How does a binder hold a surface where a greasy strand runs between charged side chains? This site on a bacterial PTS EIIB type-4 domain-containing protein offers backbone groups to pair with and nonpolar patches to cover, but the surrounding arginines, lysine and glutamates are costly to take out of water.

Target sequence: MSVVLARIDNRLIHGQVLEAWVPHTQADCIVVASDKVAGEPLRRAVMTASVPKNIKLVIGGLTELAELVRQGMFAGRRVLLLFETSADALQGHRLGLPFDRLNLGNMHAGAGKLRCSCTISLDDDDIVNLRRLEEEQGVKIVSQCIPADRERPWRKLVQTGA

Starting nanobody (VHH): QVQLQESGGGLVQAGDSLRLSCTTSGSTFSDYSFGWFRQAPGEEREFGASITDEGYTLYADSVKGRFTISRDNAKNTVYLQMNSLKAEDTAVYYCAASEVFVSATLRAYAYWGQGTQVTVSS

Predicted complex (target, then binder):
Amino acid sequence: MSVVLARIDNRLIHGQVLEAWVPHTQADCIVVASDKVAGEPLRRAVMTASVPKNIKLVIGGLTELAELVRQGMFAGRRVLLLFETSADALQGHRLGLPFDRLNLGNMHAGAGKLRCSCTISLDDDDIVNLRRLEEEQGVKIVSQCIPADRERPWRKLVQTGA
Amino acid sequence: QVQLQESGGGLVQAGDSLRLSCTTSGSTFSDYSFGWFRQAPGEEREFGASITDEGYTLYADSVKGRFTISRDNAKNTVYLQMNSLKAEDTAVYYCAASEVFVSATLRAYAYWGQGTQVTVSS
């Protein structure tokens, strides 16, 4: 399993992912790691309909996906791993989802800019979760909405030092 | 458009084995993940086991080591082999299917069978 991108994006699968990140990373598999999506059948149906047939889509809960990773389900795959929230990313990493870099896309959705911009707002829980990923788990965290954008260290988004 | 039909339920003694089958109609069987769920009287329906389209499996702790889920794509059939049955395994057993979702959660599954009764007497 090669996680070619691990990203937090509260929209999960949308144009930035499908049209920019998938081609850029050469991903052949998208994994949506979310316990919450189980309760959102319309959202699952939209994601299923939007992903090209040549890309494998797997949507699953965090514990279930971590177990399937251990079983080798994603062996040989180039995986684009999506989380809806910072809490899901932290818990997924603790459970053994194998990423050492995390990309911040859309978080706490708001009005996007006319140019390919993500809207990122971090609350106190996000800051705690991202610090734990970085400091306890050794994950490098950057914001980069699309591949054409400059990577920025995530701490540039923080309004208060911790 | 997947229709599921369970069979193989019945009355057995504690310690016995039983094999449930879930047959699907349609040529899309190989694209689906499947799960077996169960519901005891007065209880909520609970996860037992699931199998992905590629054959990877998940089990509830209560059945791990005793139950085995398997699939035969040529026969469009999913099986649940239940060994060392206990009285607490008494329930209606339901087969369920989902396209891309891999979860122990009921809401993950869009298609459900009618259920088959398994009764384990002591």
């Amino acid at each position: 399993m090669s996680v070619v991108l691990a990203r937090i994006d509260n929209r999960l699968i949308h144009g930035q992912v499908l049209e920019a990140w998938v081609p850029h990373t050469q991903a052949d598999c998208i994994v949506v790691a979310s316990d919450k999506v189980a309760g959102e059948p319309l959202r699952r149906a939209v994601m299923t309909a939007s992903v090209p047939k040549n890309i494998k889509l797997v949507i699953g809960g965090l514990t279930e996906l971590a177990e399937l990773v251990r079983q080798g389900m994603f062996a040989g795959r180039r995986v684009l791993l999506l989380f809806e929230t910072s809490a899901d990313a932290l818990q997924g990493h603790r459970l053994g989802l194998p990423f050492d870099r995390l990309n911040l896309g859309n978080m706490h959705a708001g009005a996007g800019k006319l140019r390919c911009s993500c809207t990122i707002s971090l609350d106190d829980d996000d800051i705690v979760n991202l610090r734990r990923l970085e400091e306890e788990q050794g994950v490098k965290i950057v914001s980069q909405c699309i591949p054409a954008d400059r990577e920025r260290p995530w701490r540039k988004l923080v309004q208060t030092g911790a | 458009q997947v229709q599921l039909q369970e069979s193989g339920g019945g009355l057995v003694q504690a310690g016995d084995s039983l094999r449930l089958s879930c047959t699907t109609s349609g040529s899309t069987f190989s694209d689906y993940s499947f799960g077996w769920f169960r519901q005891a009287p007065g209880e909520e329906r609970e996860f037992g086991a699931s199998i992905t389209d590629e054959g990877y499996t998940l089990y509830a702790d209560s059945v791990k080591g005793r139950f085995t889920i398997s699939r035969d794509n040529a026969k469009n059939t999913v099986y649940l082999q239940m060994n060392s049955l206990k009285a607490e395994d008494t329930a209606v057993y339901y087969c369920a299917a989902s396209e891309v979702f891999v979860s122990a959660t009921l809401r993950a599954y869009a298609y459900w069978g009618q259920g088959t009764q398994v009764t384990v007497s002591s």

All structures and binding effects here come from computation rather than measurement. Numbering is sequential along each chain, not an antibody scheme.

At the start, the binder's CDR3 pairs its V100 and V102 backbone with target I59. In CDR2, D53 and E54 form salt bridges with target K56, and E54 also reaches target R77. Each variant is built on, and compared with, the best design so far, called the reference.

## Variant 1: Y56->Q

In CDR2, Y56 lies against target Q71, G72 and M73 and hydrogen-bonds to the G72 backbone. Grafting Y56->Q onto the reference loosens its predicted grip. Glutamine contacts target L68, Q71 and M73 but lets go of G72, and its flexible amide probably covers this surface less well than a ring.

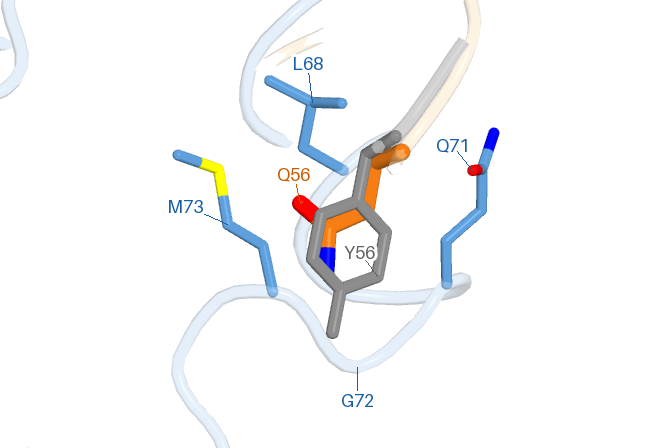
Y56->Q, with the old side chain gray, the new one orange, and target L68, Q71, G72 and M73 blue. The close-ups each come from a single predicted structure, whose polar contacts are dashed; the text goes by what most predictions agree on, which may be fewer bonds.

## Variant 2: Y56->L and V102->N

The same tyrosine changes along with V102, which pairs with target I59 and touches target L68. According to the model, binding likely falls sharply. No reliable pose emerges, so contacts cannot explain the loss or assign it to either change.

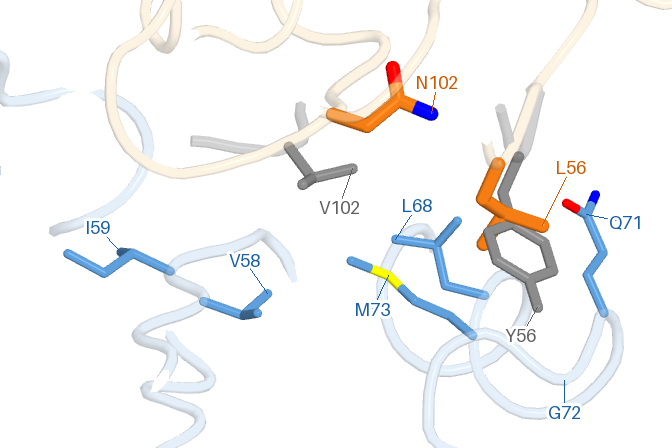
Y56->L and V102->N, with target V58, I59, L68 and Q71 to M73.

## Variant 3: A110->D

A110 in CDR3 has no lasting contact with the target. With A110->D present, modelled binding appears enhanced. The aspartate forms a salt bridge with target R44, so an idle position probably now contributes by complementing a positive charge. This variant becomes the reference.

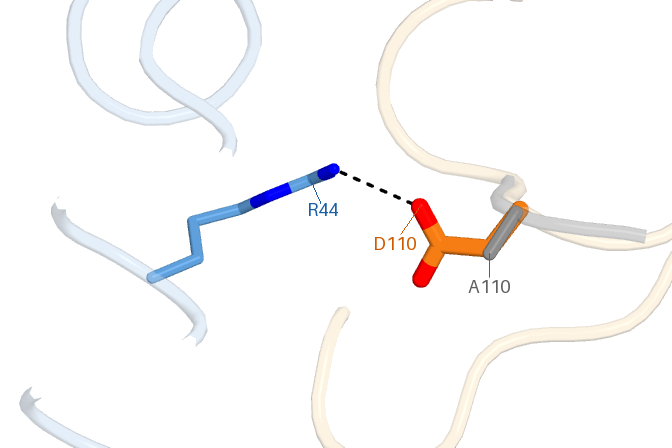
A110->D beside target R44.

## Variant 4: F101->L and T105->R

In CDR3, F101 rests on target V37, A38, R44 and I59, while T105 grazes A38. Under these changes, the interaction is expected to be disfavoured. L101 keeps those neighbours except V37, R105 brushes target D35, and binder V102 gains target V58 and L65. The cost could come from either change.

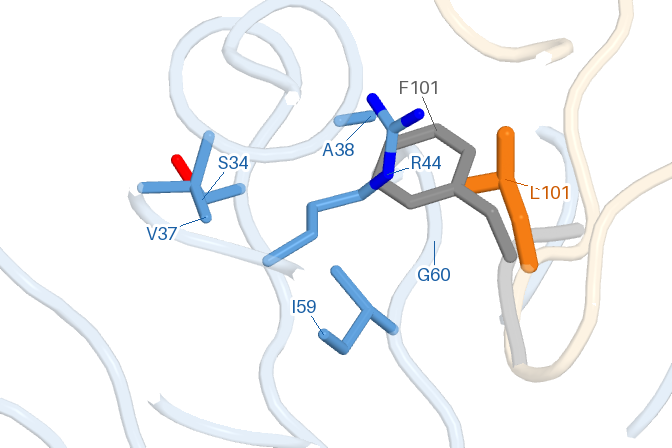
F101->L among target V37, A38, R44 and I59.

## Variant 5: V100->Y

V100 sits against target L57 and I59, pairing with the I59 backbone. Relative to the reference, V100->Y weakens the computed association. Tyrosine preserves the pairing and the L57 contact but packs against target T48 instead of I59. A compact, beta-branched residue may suit this strand geometry better.

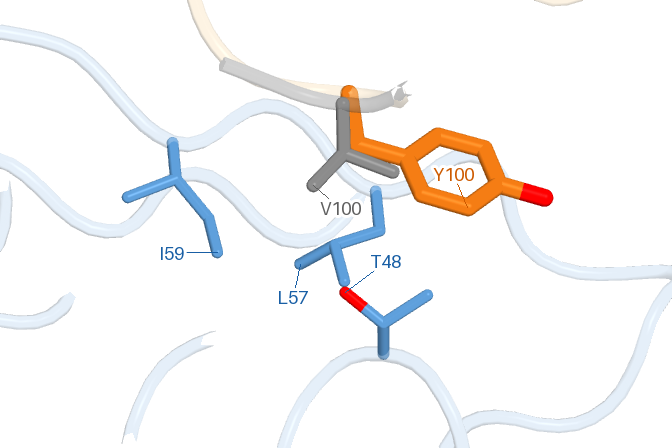
V100->Y beside target T48, L57 and I59.

## Variant 6: Y56->M and V102->S

Y56 covers target Q71 to M73, while V102 touches target L68 and makes backbone bonds with I59 and G61. Adding both changes greatly loosens the predicted grip. M56 holds only target M73, and S102 has no stable contact. Despite some gains elsewhere, binder V100 loses its bond to target I59 and binder F101 leaves target R44, suggesting that the loop's seating on the strand is disturbed.

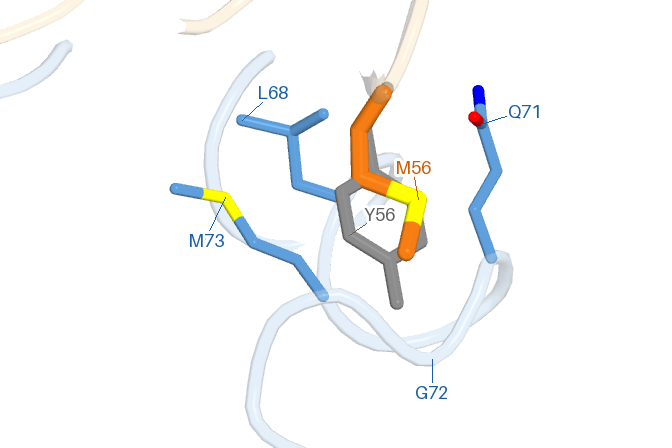
Y56->M with target L68, Q71, G72 and M73.

## Variant 7: F101->Y and A108->P

F101 contacts target V37, A38, R44 and I59, and A108, also in CDR3, skims A38 and R44. The model suggests that this pair greatly diminishes binding. P108 presses on target A38, while Y101 pairs with target I59 and touches L68, the role V102 plays in the reference. The loop may have slipped in register, though neither change can be singled out.

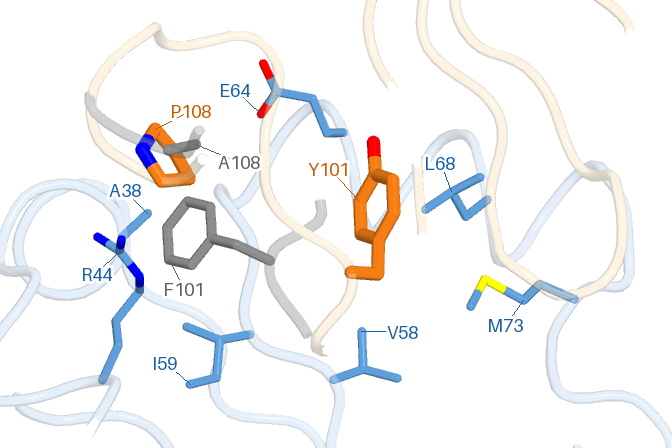
F101->Y and A108->P, with target A38, R44, I59 and L68.

## Variant 8: F101->V and A108->G

The same positions facing target A38 and R44 now receive smaller residues. In their presence, predicted binding appears enhanced. V101 touches only target R44, and G108 stays at the fringe. Meanwhile, binder V102 gains target V58 and L65, and binder A104 meets target E64. Less bulk may let the loop settle, although V102 gains the same contacts in variant 4 without a net benefit. Both changes enter the reference.

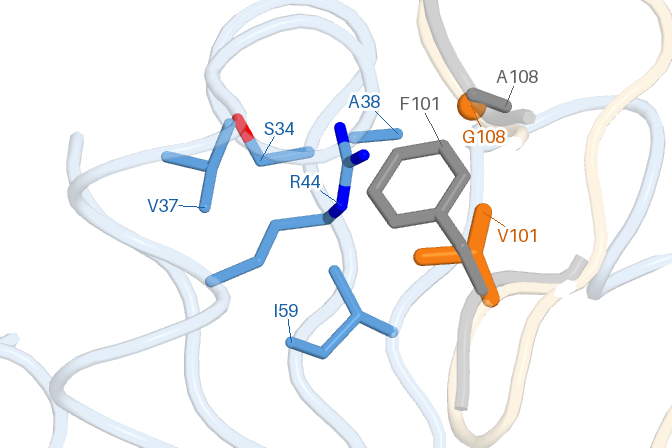
F101->V and A108->G, with target V37, A38, R44 and I59.

## Variant 9: G108->E

G108 makes only glancing contact with target A38 and R44. With G108->E, the interaction is predicted to be strongly disfavoured. Glutamate leans on A38 and gains a backbone hydrogen bond with R44, but binder V102 loses target L65. A large side chain here plausibly shifts the loop at the expense of packing elsewhere.

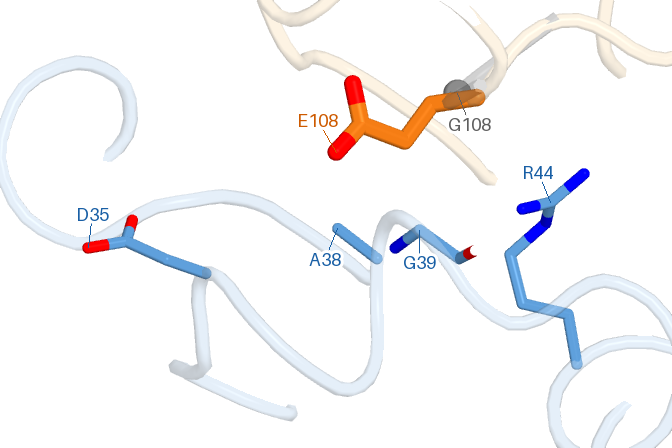
G108->E near target D35, A38, G39 and R44.

## Variant 10: S98->V

S98, near the start of CDR3, makes no persistent target contact. Compared with the reference, S98->V strengthens the modelled association. Valine only brushes target R44, while binder E54 regains a salt bridge with target K56. Direct contact explains little, so valine may act by supporting the loop's shape. The change is carried forward.

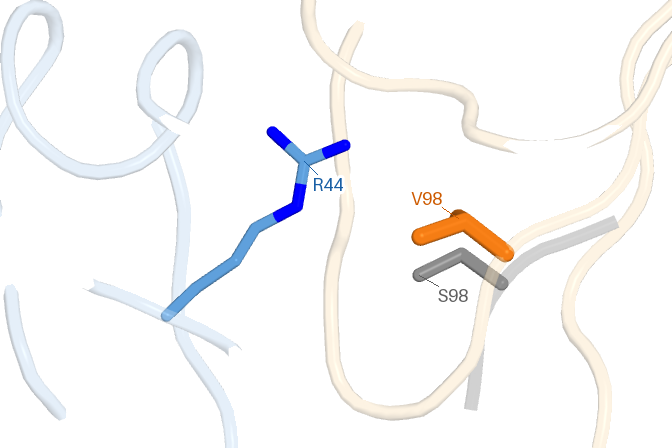
S98->V near target R44.

## Variant 11: S103->E and D110->L

In CDR3, S103 lightly touches target E64, and D110 bridges to target R44. Grafting in both changes loosens the computed grip severely. E103 lies against target A38, and L110 trades the salt bridge for contact with target P41. The backbone bond to R44 passes from binder R107 to G108, and binder V100 loses target L57. The lost charge pair probably matters, and repulsion from target E64 may add to it.

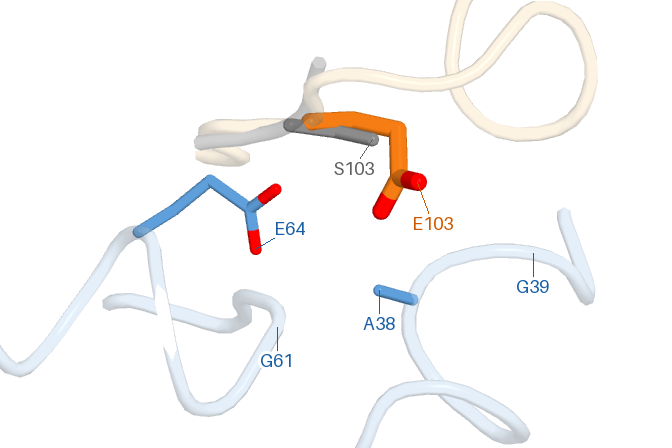
S103->E with target A38, G39, G61 and E64.

## Variant 12: Y56->F

This change removes the hydroxyl from Y56, the residue that hydrogen-bonds to target G72. From what the model says, binding is likely about the same. The bond disappears, but phenylalanine still covers target Q71, G72 and M73, suggesting that the ring does most of the work. The reference keeps tyrosine.

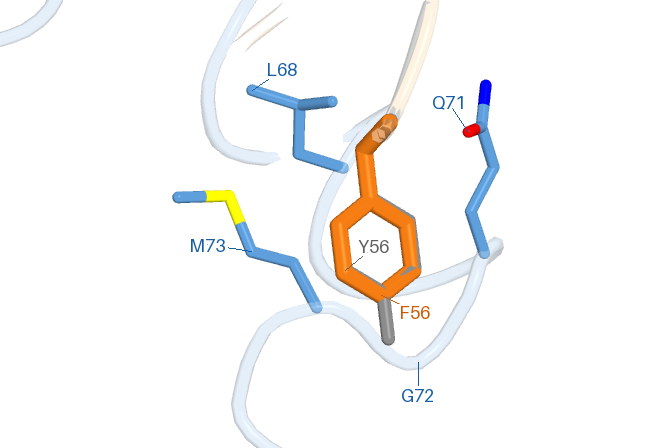
Y56->F against target Q71, G72 and M73.

## Variant 13: T52->S and Y56->F

The same ring change is combined with trimming T52, a CDR2 residue resting on target L68 and M73. With both present, computed binding appears essentially unaffected. F56 keeps the ring contacts and S52 only grazes M73, so the threonine methyl seems to contribute little. Neither change is kept.

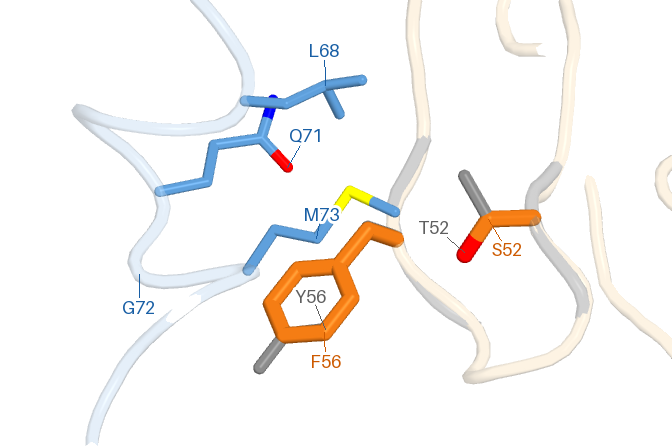
T52->S and Y56->F, with target L68, Q71, G72 and M73.

## Variant 14: A104->E

A104 in CDR3 contacts target E64 and shares a backbone hydrogen bond with it. Under A104->E, the interaction is expected to stay much the same. Both contacts persist, and binder V102 gains a backbone bond with target G61. The new carboxylate can perhaps avoid E64 by facing water. The reference stands.

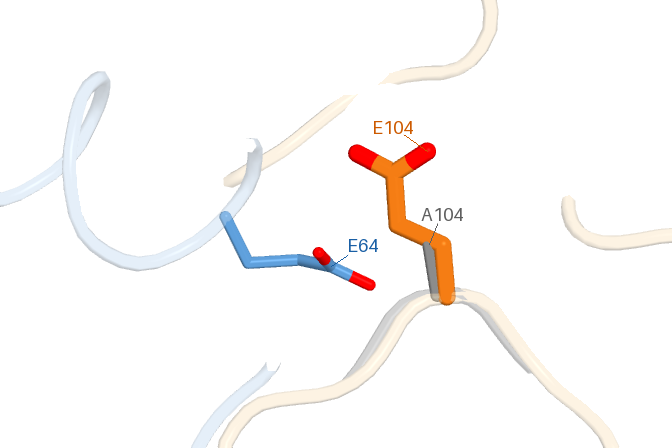
A104->E beside target E64.

## Variant 15: T105->A and Y109->L

These CDR3 residues make only faint contact, T105 with target E64 and Y109 with target R44. Relative to the reference, the pair greatly weakens the predicted association. The binder cannot be placed with confidence, leaving no contacts to interpret. One possibility is that either residue helps hold CDR3 in shape.

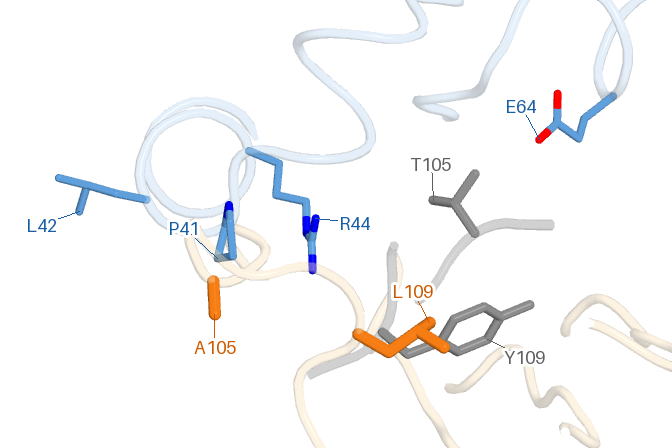
T105->A and Y109->L laid onto the reference pose, with target P41, L42, R44 and E64.

## Variant 16: R107->T

R107 in CDR3 lies against target G39 and has a backbone hydrogen bond to target R44. Introducing R107->T leaves the modelled grip about unchanged. Threonine keeps both interactions, which apparently need neither arginine's length nor its charge. The reference retains arginine.

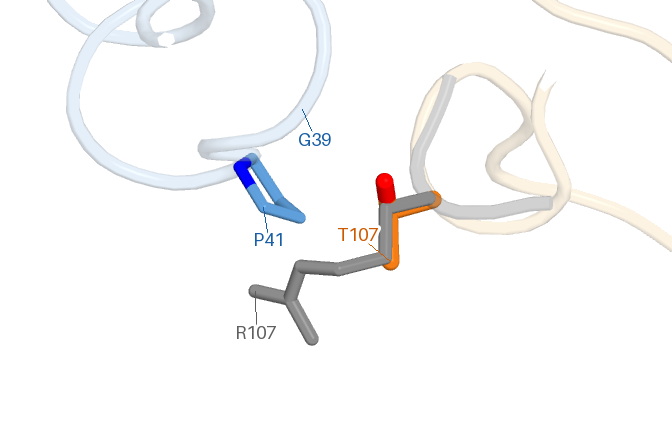
R107->T near target G39 and P41.

## Variant 17: L58->V and S103->K

Binder L58 in CDR2 sits on the target helix at E64, E67 and L68, while S103 skims E64. The model indicates a likely large loss of binding. The nanobody adopts a different pose, with its V58 on target G72 and its K103 brushing target L57 to I59. Shorter reach to the helix or poor accommodation of lysine could be responsible.

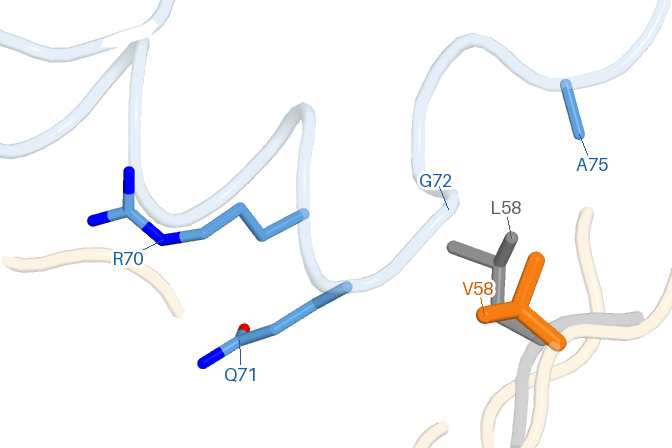
L58->V, with the old binder laid onto the new pose beside target R70, Q71, G72 and A75.

## Variant 18: V101->L and G108->E

V101 rests on target R44, and G108 grazes target A38 and R44. With both enlarged, predicted binding appears much diminished. L101 adds target A38 and I59, and E108 meets target A38 and G39. However, binder R107 loses target G39 and R44, and binder V100 loses target L57. As in variant 9, added bulk seems to displace existing contacts.

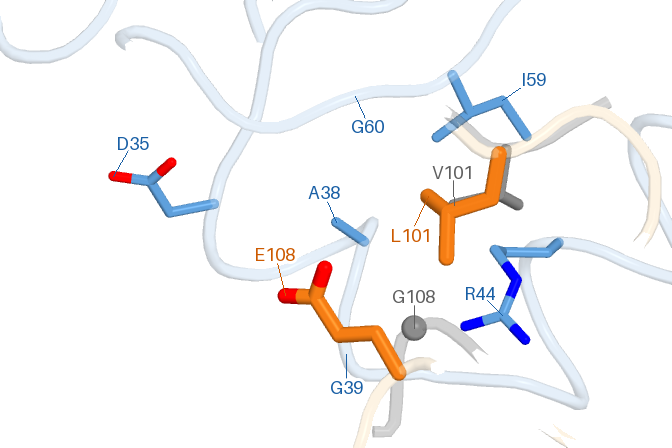
V101->L and G108->E, with target A38, G39, R44 and I59.

## What this target wants

The best design is variant 10, carrying S98->V, F101->V, A108->G and A110->D. It is predicted to bind far better than the start, with a confidently modelled interface.

Final sequence: QVQLQESGGGLVQAGDSLRLSCTTSGSTFSDYSFGWFRQAPGEEREFGASITDEGYTLYADSVKGRFTISRDNAKNTVYLQMNSLKAEDTAVYYCAAVEVVVSATLRGYDYWGQGTQVTVSS

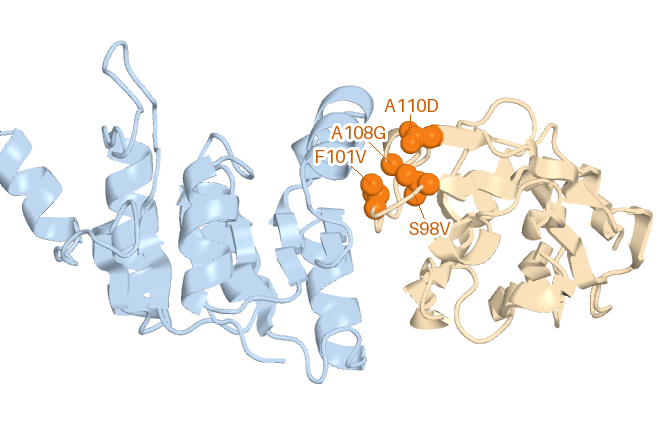
The final complex, with the target pale blue, the binder pale orange, and side chains that differ from the start as orange spheres.

The predictions favour a CDR3 that pairs its backbone with target I59 through compact nonpolar residues, V100 and V102, and offers target R44 an acidic partner, D110. They also favour valine at binder position 98 and the small pair V101 and G108. In CDR2, they prefer an aromatic ring at 56, with or without its hydroxyl. The best design also keeps its L58 on the target helix and its D53 and E54 facing basic target residues, though no variant isolates these.

Serine at binder position 52, glutamate at 104 and threonine at 107 appear tolerated. The predictions argue against glutamine at 56, tyrosine at 100 and glutamate at 108. Paired changes also suggest caution with polar residues at 102, long charged ones at 103, and replacing T105 and Y109 together. Here, an added contact seems worth little if it unsettles the loop along the strand.